# Minibinder design against CysQ

The target is the 3'(2'),5'-bisphosphate nucleotidase CysQ from Rhodobacterales.

Target sequence: MQDLDTIKKAAIEASKIALSYSDKNFKTWDKDAGAGPVTEVDIEIDNFLRTFLLKCEPDYGWLSEETEDNTARLGKSKVFIVDPIDGTRSFIAGDKTWAHSIAVAEKGKPIAAVVYLPRMDLLYTAEIGNGAFLNGEKITVSEVCDLMDAKILAKNRCLKKRIGKMDSQTF

Starting binder: SRSLVEELFEILRENPDDPEKAKREMEEKIEEHYKRGGDSREWRIAVKIFVLVEAGILRVRRRR

A model of the two together, with the target as the first chain:
């Protein structure tokens, strides 16, 4: 319960940083091969989220898209899992389909999560034992698609190469 | 050997009519990977995929 409130608040605050940038006035570069692009906005939000979340829960581990992993998290029962801007290509292009993604896992099991698309005003939340919500209204999964249509905002280049001709909705 | 991400998509593809079973199996694979000390980048991406599926943002179309 508190974990969801914490990560939801963090995602909303992260959006204020992202939305303060306009007209692509930020540095962009390519990460290591196959990792895709990153911007200084990704890094700024990652730093903010690390500070904000670990201030709330100093004993949690930290694992993010933009921070090097270390083994200190392995001694922690709970871990924050963060992607400061999921869909960085969309963000760079000025499109609306990008998100702040924050989750908490306990002993390897996801127990709370938020995906916030601020340009679309879509706040997805989920927590163990309580289901999933969109803007506070409970939702259920109504369909499952095959692997060819499943693209993710994360860097899954192996699967993209194998399914090459996707025409589906992707983040 | 098959990556954790590939395992999750196989679970989704194999359970087109039982989303609760798919979610339970995905959770089990994610937890097992973590507990055996598997690659942390793969685990982080797998958690994100699970969250996106749970939220209905990432969908695998039913075959016709």
């Amino acid at each position: 319960m508190q974990d969801l409130d914490t990560i939801k608040k963090a995602a909303i605050e992260a959006s204020k940083i992202a939305l303060s940038y306009s007209d692509k006035n930020f540095k962009t570069w390519d990460k290591d091969a196959g990792a895709g692009p990153v911007t200084e906005v990704d890094i700024e939000i990652d730093n903010f989220l690390r500070t904000f979340l670990l201030k709330c829960e100093p004993d949690y581990g930290w694992l993010s898209e933009e921070t090097e992993d270390n083994t200190a998290r392995l001694g922690k029962s709970k871990v924050f899992i963060v992607d400061p801007i999921d869909g960085t290509r969309s963000f760079i292009a000025g499109d609306k389909t990008w998100a702040h993604s924050i989750a908490v896992a306990e002993k390897g099991k996801p127990i709370a999560a938020v995906v916030y698309l601020p340009r679309m005003d879509l706040l997805y939340t989920a927590e163990i034992g309580n289901g999933a919500f969109l803007n506070g209204e409970k939702i259920t999964v109504s369909e499952v698609c095959d692997l060819m249509d499943a693209k993710i905002l994360a860097k899954n280049r192996c699967l993209k190469k194998r399914i090459g001709k996707m025409d589906s909705q992707t983040f | 050997s098959r990556s954790l991400v590939e395992e999750l998509f196989e679970i989704l593809r194999e359970n087109p009519d039982d989303p609760e079973k798919a979610k339970r199996e995905m959770e089990e694979k994610i937890e097992e990977h973590y507990k055996r000390g598997g690659d942390s980048r793969e685990w982080r991406i797998a958690v994100k995929i699970f969250v996106l599926v749970e939220a209905g943002i990432l969908r695998v179309r039913r075959r016709r």

None of these binders has been made or assayed, so all structures and outcomes are predictions.

## Step 1: I57R

I57R is predicted to be damaging. The binder's Ile57 sits in a loop against the target's Val115, Tyr124 and Phe171. The arginine variant cannot be placed reliably, perhaps because a charge suits this hydrophobic patch poorly. The starting design remains the parent.

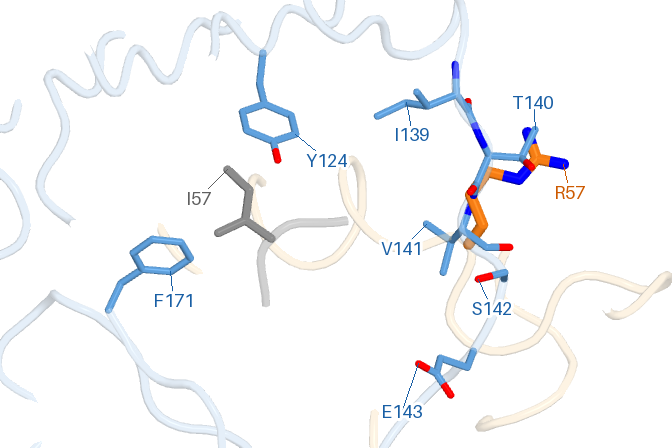
I57R laid onto the parent's pose, with the old side chain gray, the new one orange, and target residues including Tyr124 and Phe171 blue. In every panel, a dashed line is a polar contact in that particular model; the text follows the consensus of the predictions, so the two can differ.

## Step 2: R13I/V51L/R61M

R13I/V51L/R61M is predicted to be severely damaging and is dropped. In the parent, Arg13 has no stable contact, Val51 meets target Ala113, and loop residue Arg61 touches target Asp149 and pairs with Asp167. The variant has no dependable binding mode. Losing the salt bridge or crowding position 51 could each be responsible.

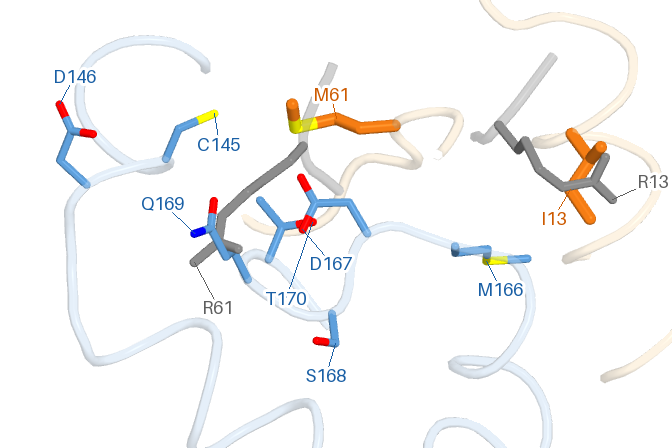
R61M and R13I, with target residues including Asp146, Met166 and Asp167.

## Step 3: E10D/R13Y/L52K

E10D/R13Y/L52K is predicted to be highly advantageous and becomes the parent. Previously idle positions in binder helix 1 now engage: Asp10 forms a salt bridge with target Arg162, and Tyr13 lies against target Arg162 and Met166. In helix 3, position 52 trades hydrophobic contact with target Val115 for a salt bridge to Asp86.

Binder Lys48 already pairs with target Asp83 and Asp86, so another positive charge plausibly suits this acidic spot. However, the whole binder also moves, and no single change can take the credit.

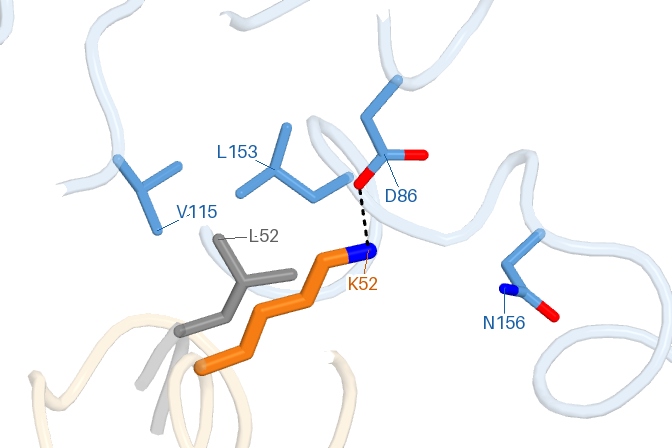
L52K, with target Asp86, Val115, Leu153 and Asn156.

## Step 4: V51S

V51S is predicted to be advantageous and is carried forward. The binder's valine rests on target Ala113, whereas the smaller serine only grazes Ala103, Ala113 and Val115. The binder resettles, bringing Glu31 against target Gly108 and Glu54 against target Ala126. Its Arg2 moves away from the like charge of target Arg162, though the Asp10 salt bridge is lost too. Less bulk may let helix 3 seat more comfortably.

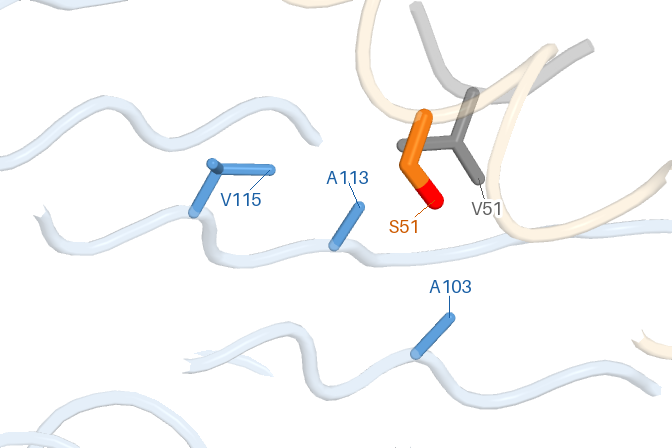
V51S, with target Ala103, Ala113 and Val115.

## Step 5: S40E/K48F/K52L

S40E/K48F/K52L is predicted to be very damaging, so the parent stays. These helix 3 changes remove both lysines facing the target's Asp83/Asp86 patch. They also put an acid where binder Ser40 hydrogen-bonds to target Asp69. No reliable pose emerges, which fits lost attraction, added repulsion or both.

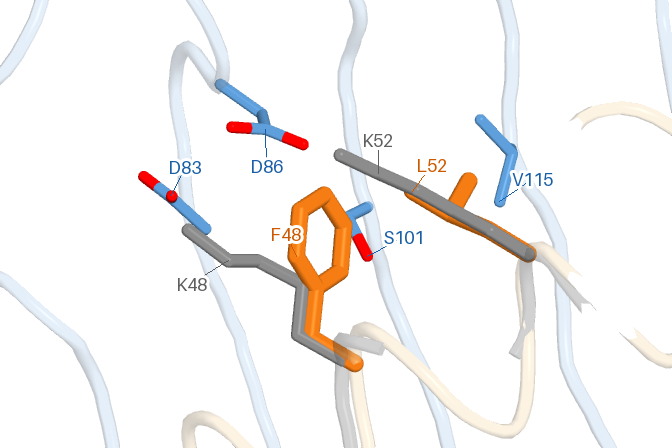
K48F and K52L laid onto the parent's pose, with target Asp83, Asp86, Ser101 and Val115.

## Step 6: R44E

On its own, R44E is predicted to be severely damaging, and it is discarded. Binder Arg44 in helix 3 lies along target Leu63, Ser64 and Ile81 and forms a salt bridge with Glu65. The variant has no convincing placement, probably because glutamate offers less packing surface and faces another negative charge.

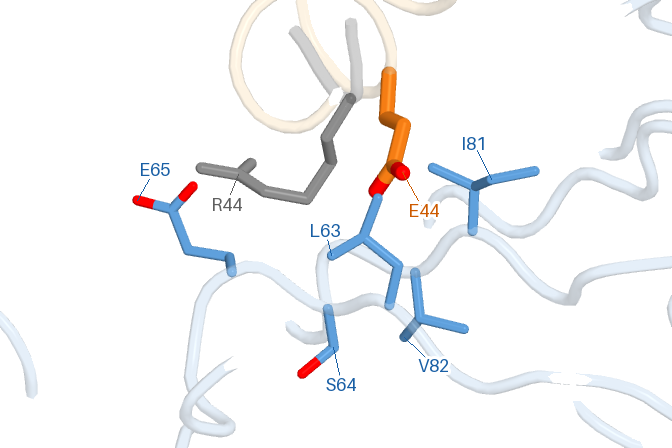
R44E laid onto the parent's pose, with target residues including Leu63, Glu65 and Ile81.

## Step 7: Y13W/F50P/R64E

Y13W/F50P/R64E is predicted to be highly damaging and is not kept. Neither Tyr13 nor Arg64 holds a consistent contact in this parent, but Phe50 rests on target Pro110. The variant's pose is uncertain. Proline is the natural suspect, since it removes the aromatic ring and can disrupt helix 3, but its effect is not isolated.

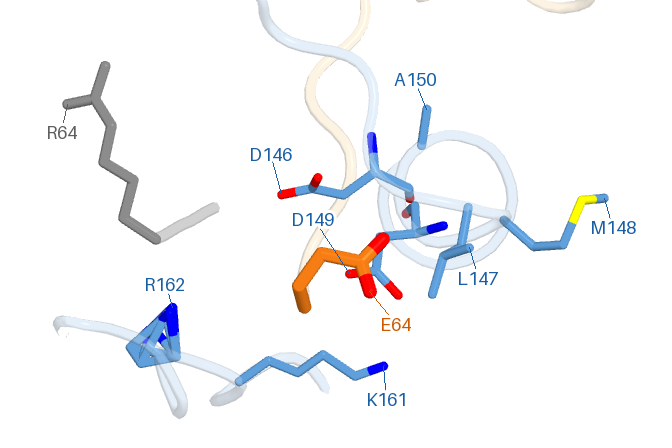
R64E laid onto the parent's pose, with target residues including Asp146, Asp149 and Arg162.

## Step 8: Y13K/K52I/R61T

The combination Y13K/K52I/R61T is predicted to be very damaging and is dropped. Binder Lys13 touches target Met166 but sits near the positive Arg162. Binder Ile52 cannot keep the salt bridge to target Asp86, while position 61 makes only glancing contact before and after. The shifted binder gains some packing elsewhere, apparently too little to offset the poorer charge match.

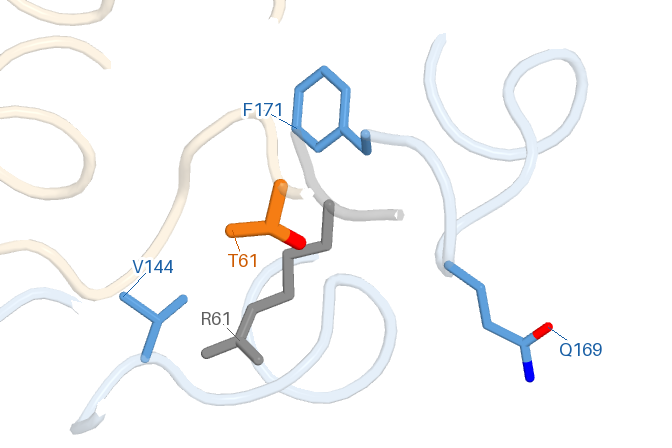
R61T with the parent laid onto the new pose, alongside target Val144, Gln169 and Phe171.

## Step 9: E27M/W43F/A55M

E27M/W43F/A55M is predicted to be advantageous, giving a new parent. In binder helix 2, Met27 keeps the contact with target Lys109 and adds Pro110. In helix 3, Phe43 meets the same target residues as the tryptophan: Leu63, Ile81, Ala105 and Gly108.

Where binder Ala55 reaches only target Tyr124, the long, flexible methionine spans the strand segments Ala113 to Val115 and Tyr124 to Ala126. Covering this largely nonpolar surface may well help, although the three changes are only seen together.

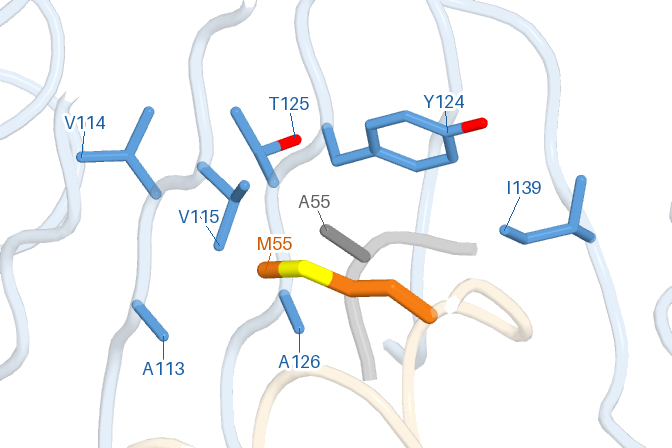
A55M, with target residues including Ala113, Val115, Tyr124 and Ala126.

## Step 10: I30T/Y34R/I57A

I30T/Y34R/I57A is predicted to be severely damaging, and the parent stands. In binder helix 2, Ile30 covers target Pro110, and Tyr34 lies against target Arg73, Lys107 and Gly108. Binder Ile57 covers target Val115 and Tyr124. The variant cannot be positioned with confidence, possibly because it shrinks both isoleucines and puts arginine among positive charges.

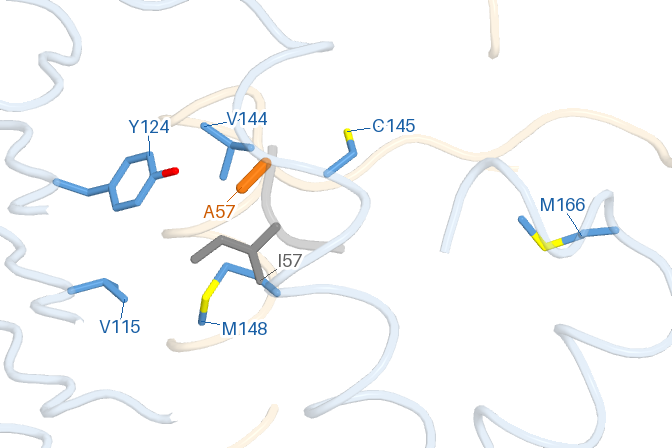
I57A, with target residues including Val115 and Tyr124.

## Step 11: I30K

The single change I30K is predicted to be highly damaging and is rejected. The lysine still touches target Pro110, but the binder shifts. Its Glu31 leaves target Gly108, its Phe43 leaves target Leu63, and its Lys52 loses a hydrogen bond to the backbone of target Phe171. The branched, nonpolar isoleucine seems to help align the wider interface.

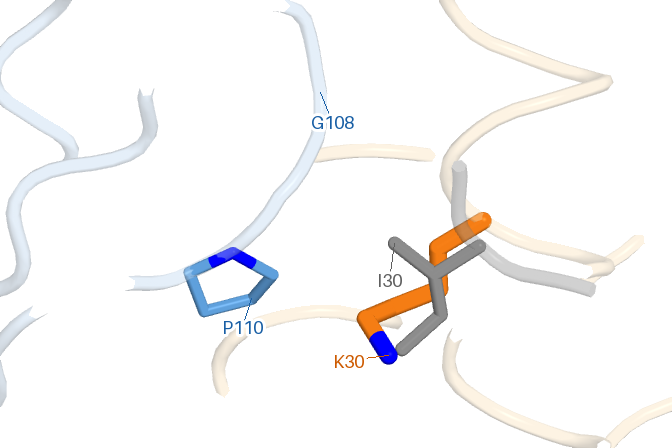
I30K, with target Gly108 and Pro110.

## Step 12: K23R/R41F/F43I

K23R/R41F/F43I is predicted to be very damaging and is set aside. In the parent, Lys23 touches target Val141, Arg41 brushes target Glu68, and Phe43 covers the patch around target Leu63 and Ile81. None of the replacements holds a stable contact, and binder Met27 and Ile30 both come off target Pro110. Isoleucine may lack the reach of the aromatic ring.

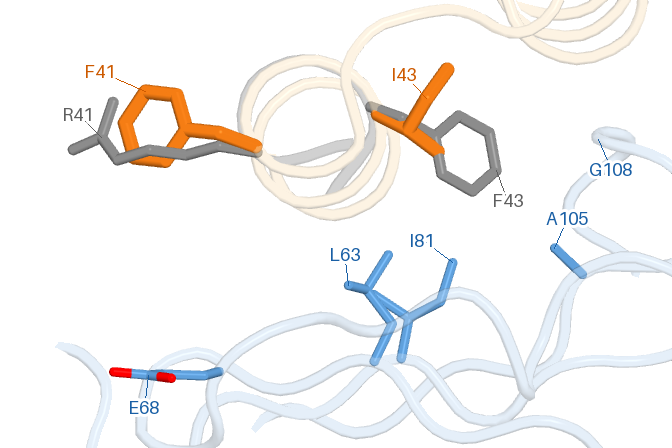
F43I and R41F, with target residues including Leu63, Glu68 and Ile81.

## Step 13: Y34N/F43I/K52R

Y34N/F43I/K52R is predicted to be severely damaging and is not kept. Binder Arg52 pairs with target Asp86 and Asp149 and hydrogen-bonds to Ser101, which looks favorable. However, binder Asn34 retains only target Gly108, and Ile43 again disengages. Losing the aromatic packing probably outweighs any polar gain, though K52R cannot be judged separately.

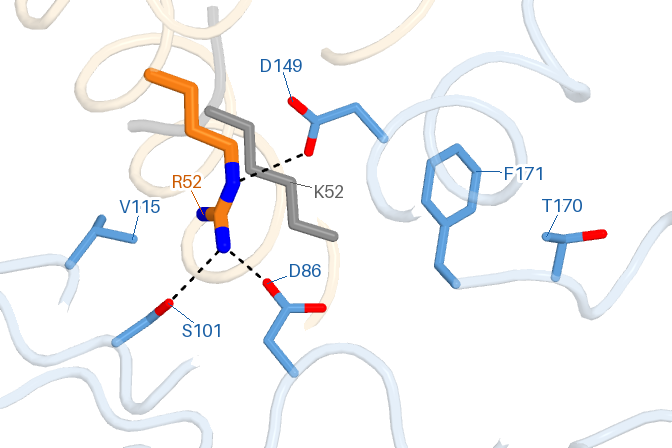
K52R, with target residues including Asp86, Ser101 and Asp149.

## Step 14: R41K

R41K is predicted to be tolerated, with essentially no net effect, so the parent is retained. Binder Arg41 in helix 3 only skims target Glu68, and lysine makes no lasting contact. Preserving the charge at such a peripheral position plausibly costs little.

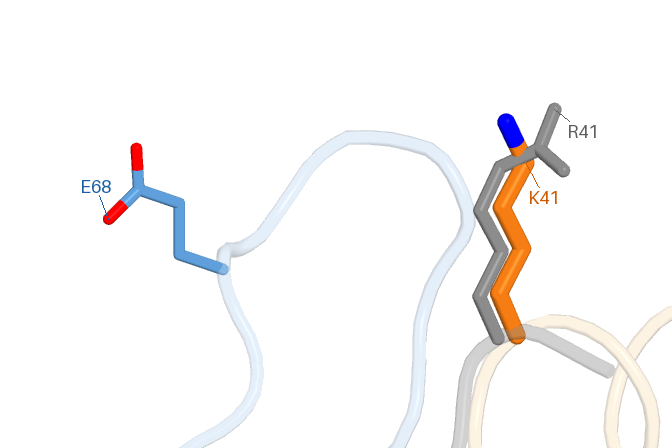
R41K, with target Glu68.

## Step 15: K23R/K48N/I57S

K23R/K48N/I57S is predicted to be damaging and is dropped. Binder position 23 loses target Val141, and the neutral Asn48 gives up the salt bridges to target Asp83 and Asp86. Binder Ser57 keeps target Tyr124 but no longer reaches Val115. Any of these losses could contribute.

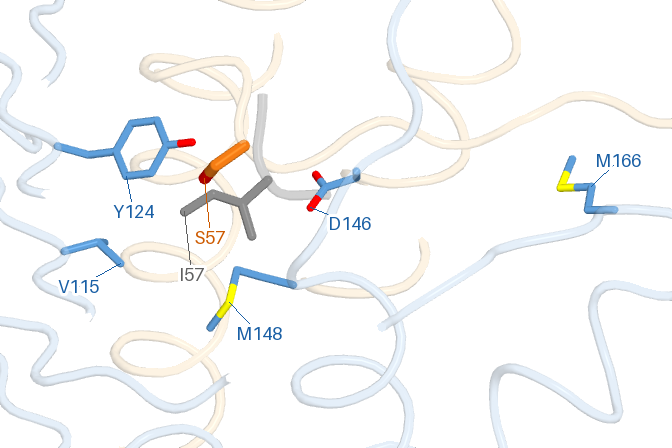
I57S, with target residues including Val115 and Tyr124.

## Step 16: Y34H

Y34H is predicted to be tolerated, about level with the parent, which keeps its place. Binder His34 preserves the contacts with target Arg73, Lys107 and Gly108, adds Leu74, and hydrogen-bonds to Arg73. Another flat ring appears to serve here, but the contacts do not explain why the additions bring no gain.

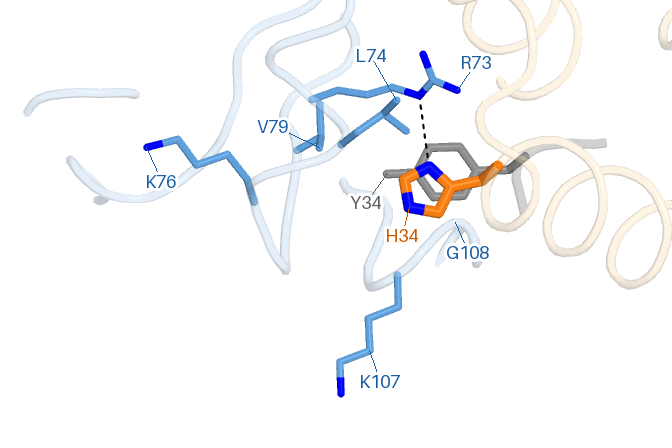
Y34H, with target residues including Arg73, Leu74 and Lys107.

## Step 17: I49H

I49H is predicted to be tolerated, making no real difference, and is not adopted. Neither side chain at this helix 3 position stays in contact with the target, which probably explains the neutral result.

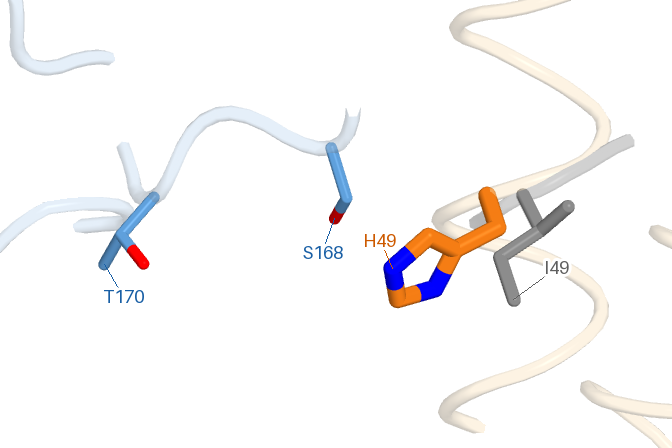
I49H, with target Ser168 and Thr170.

## What this target wants from a binder

The best design comes from step 9 and carries E10D/R13Y/E27M/W43F/V51S/L52K/A55M. It is predicted to be a large improvement on the start, with a confidently modelled interface.

Final binder: SRSLVEELFDILYENPDDPEKAKREMMEKIEEHYKRGGDSREFRIAVKIFSKVEMGILRVRRRR

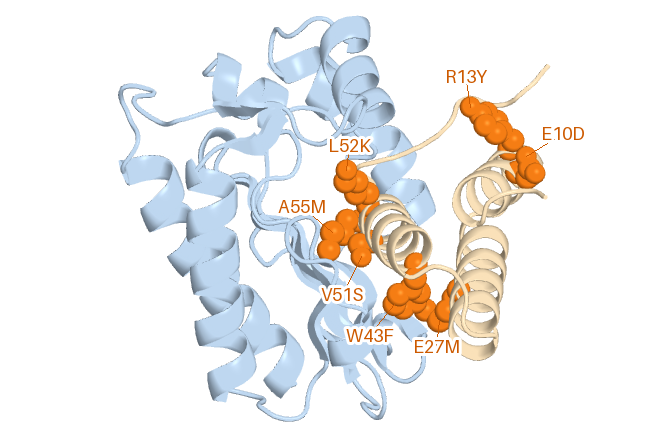
The final complex, with the target pale blue, the binder pale orange and side chains that differ from the start as orange spheres.

The predictions favor positive charges along binder helix 3: Arg44 for target Glu65, Lys48 for target Asp83 and Asp86, and Lys52 for Asp86. They also favor nonpolar packing, with binder Met27, Ile30 and Phe50 on target Pro110, an aromatic residue at 43 on target Leu63 and Ile81, and binder Met55 and Ile57 over target Val115 and Tyr124. At binder position 51 they prefer the smaller serine to valine, while 34 accepts tyrosine or histidine, and 41 and 49 show some latitude.

The clearest things to avoid, each predicted from a single change, are reversing the charge at binder position 44 and putting a positive charge at 30 or 57. Combined changes also argue, less directly, against neutralizing Lys48 or Lys52, removing the rings at 34 and 43, and placing proline in helix 3.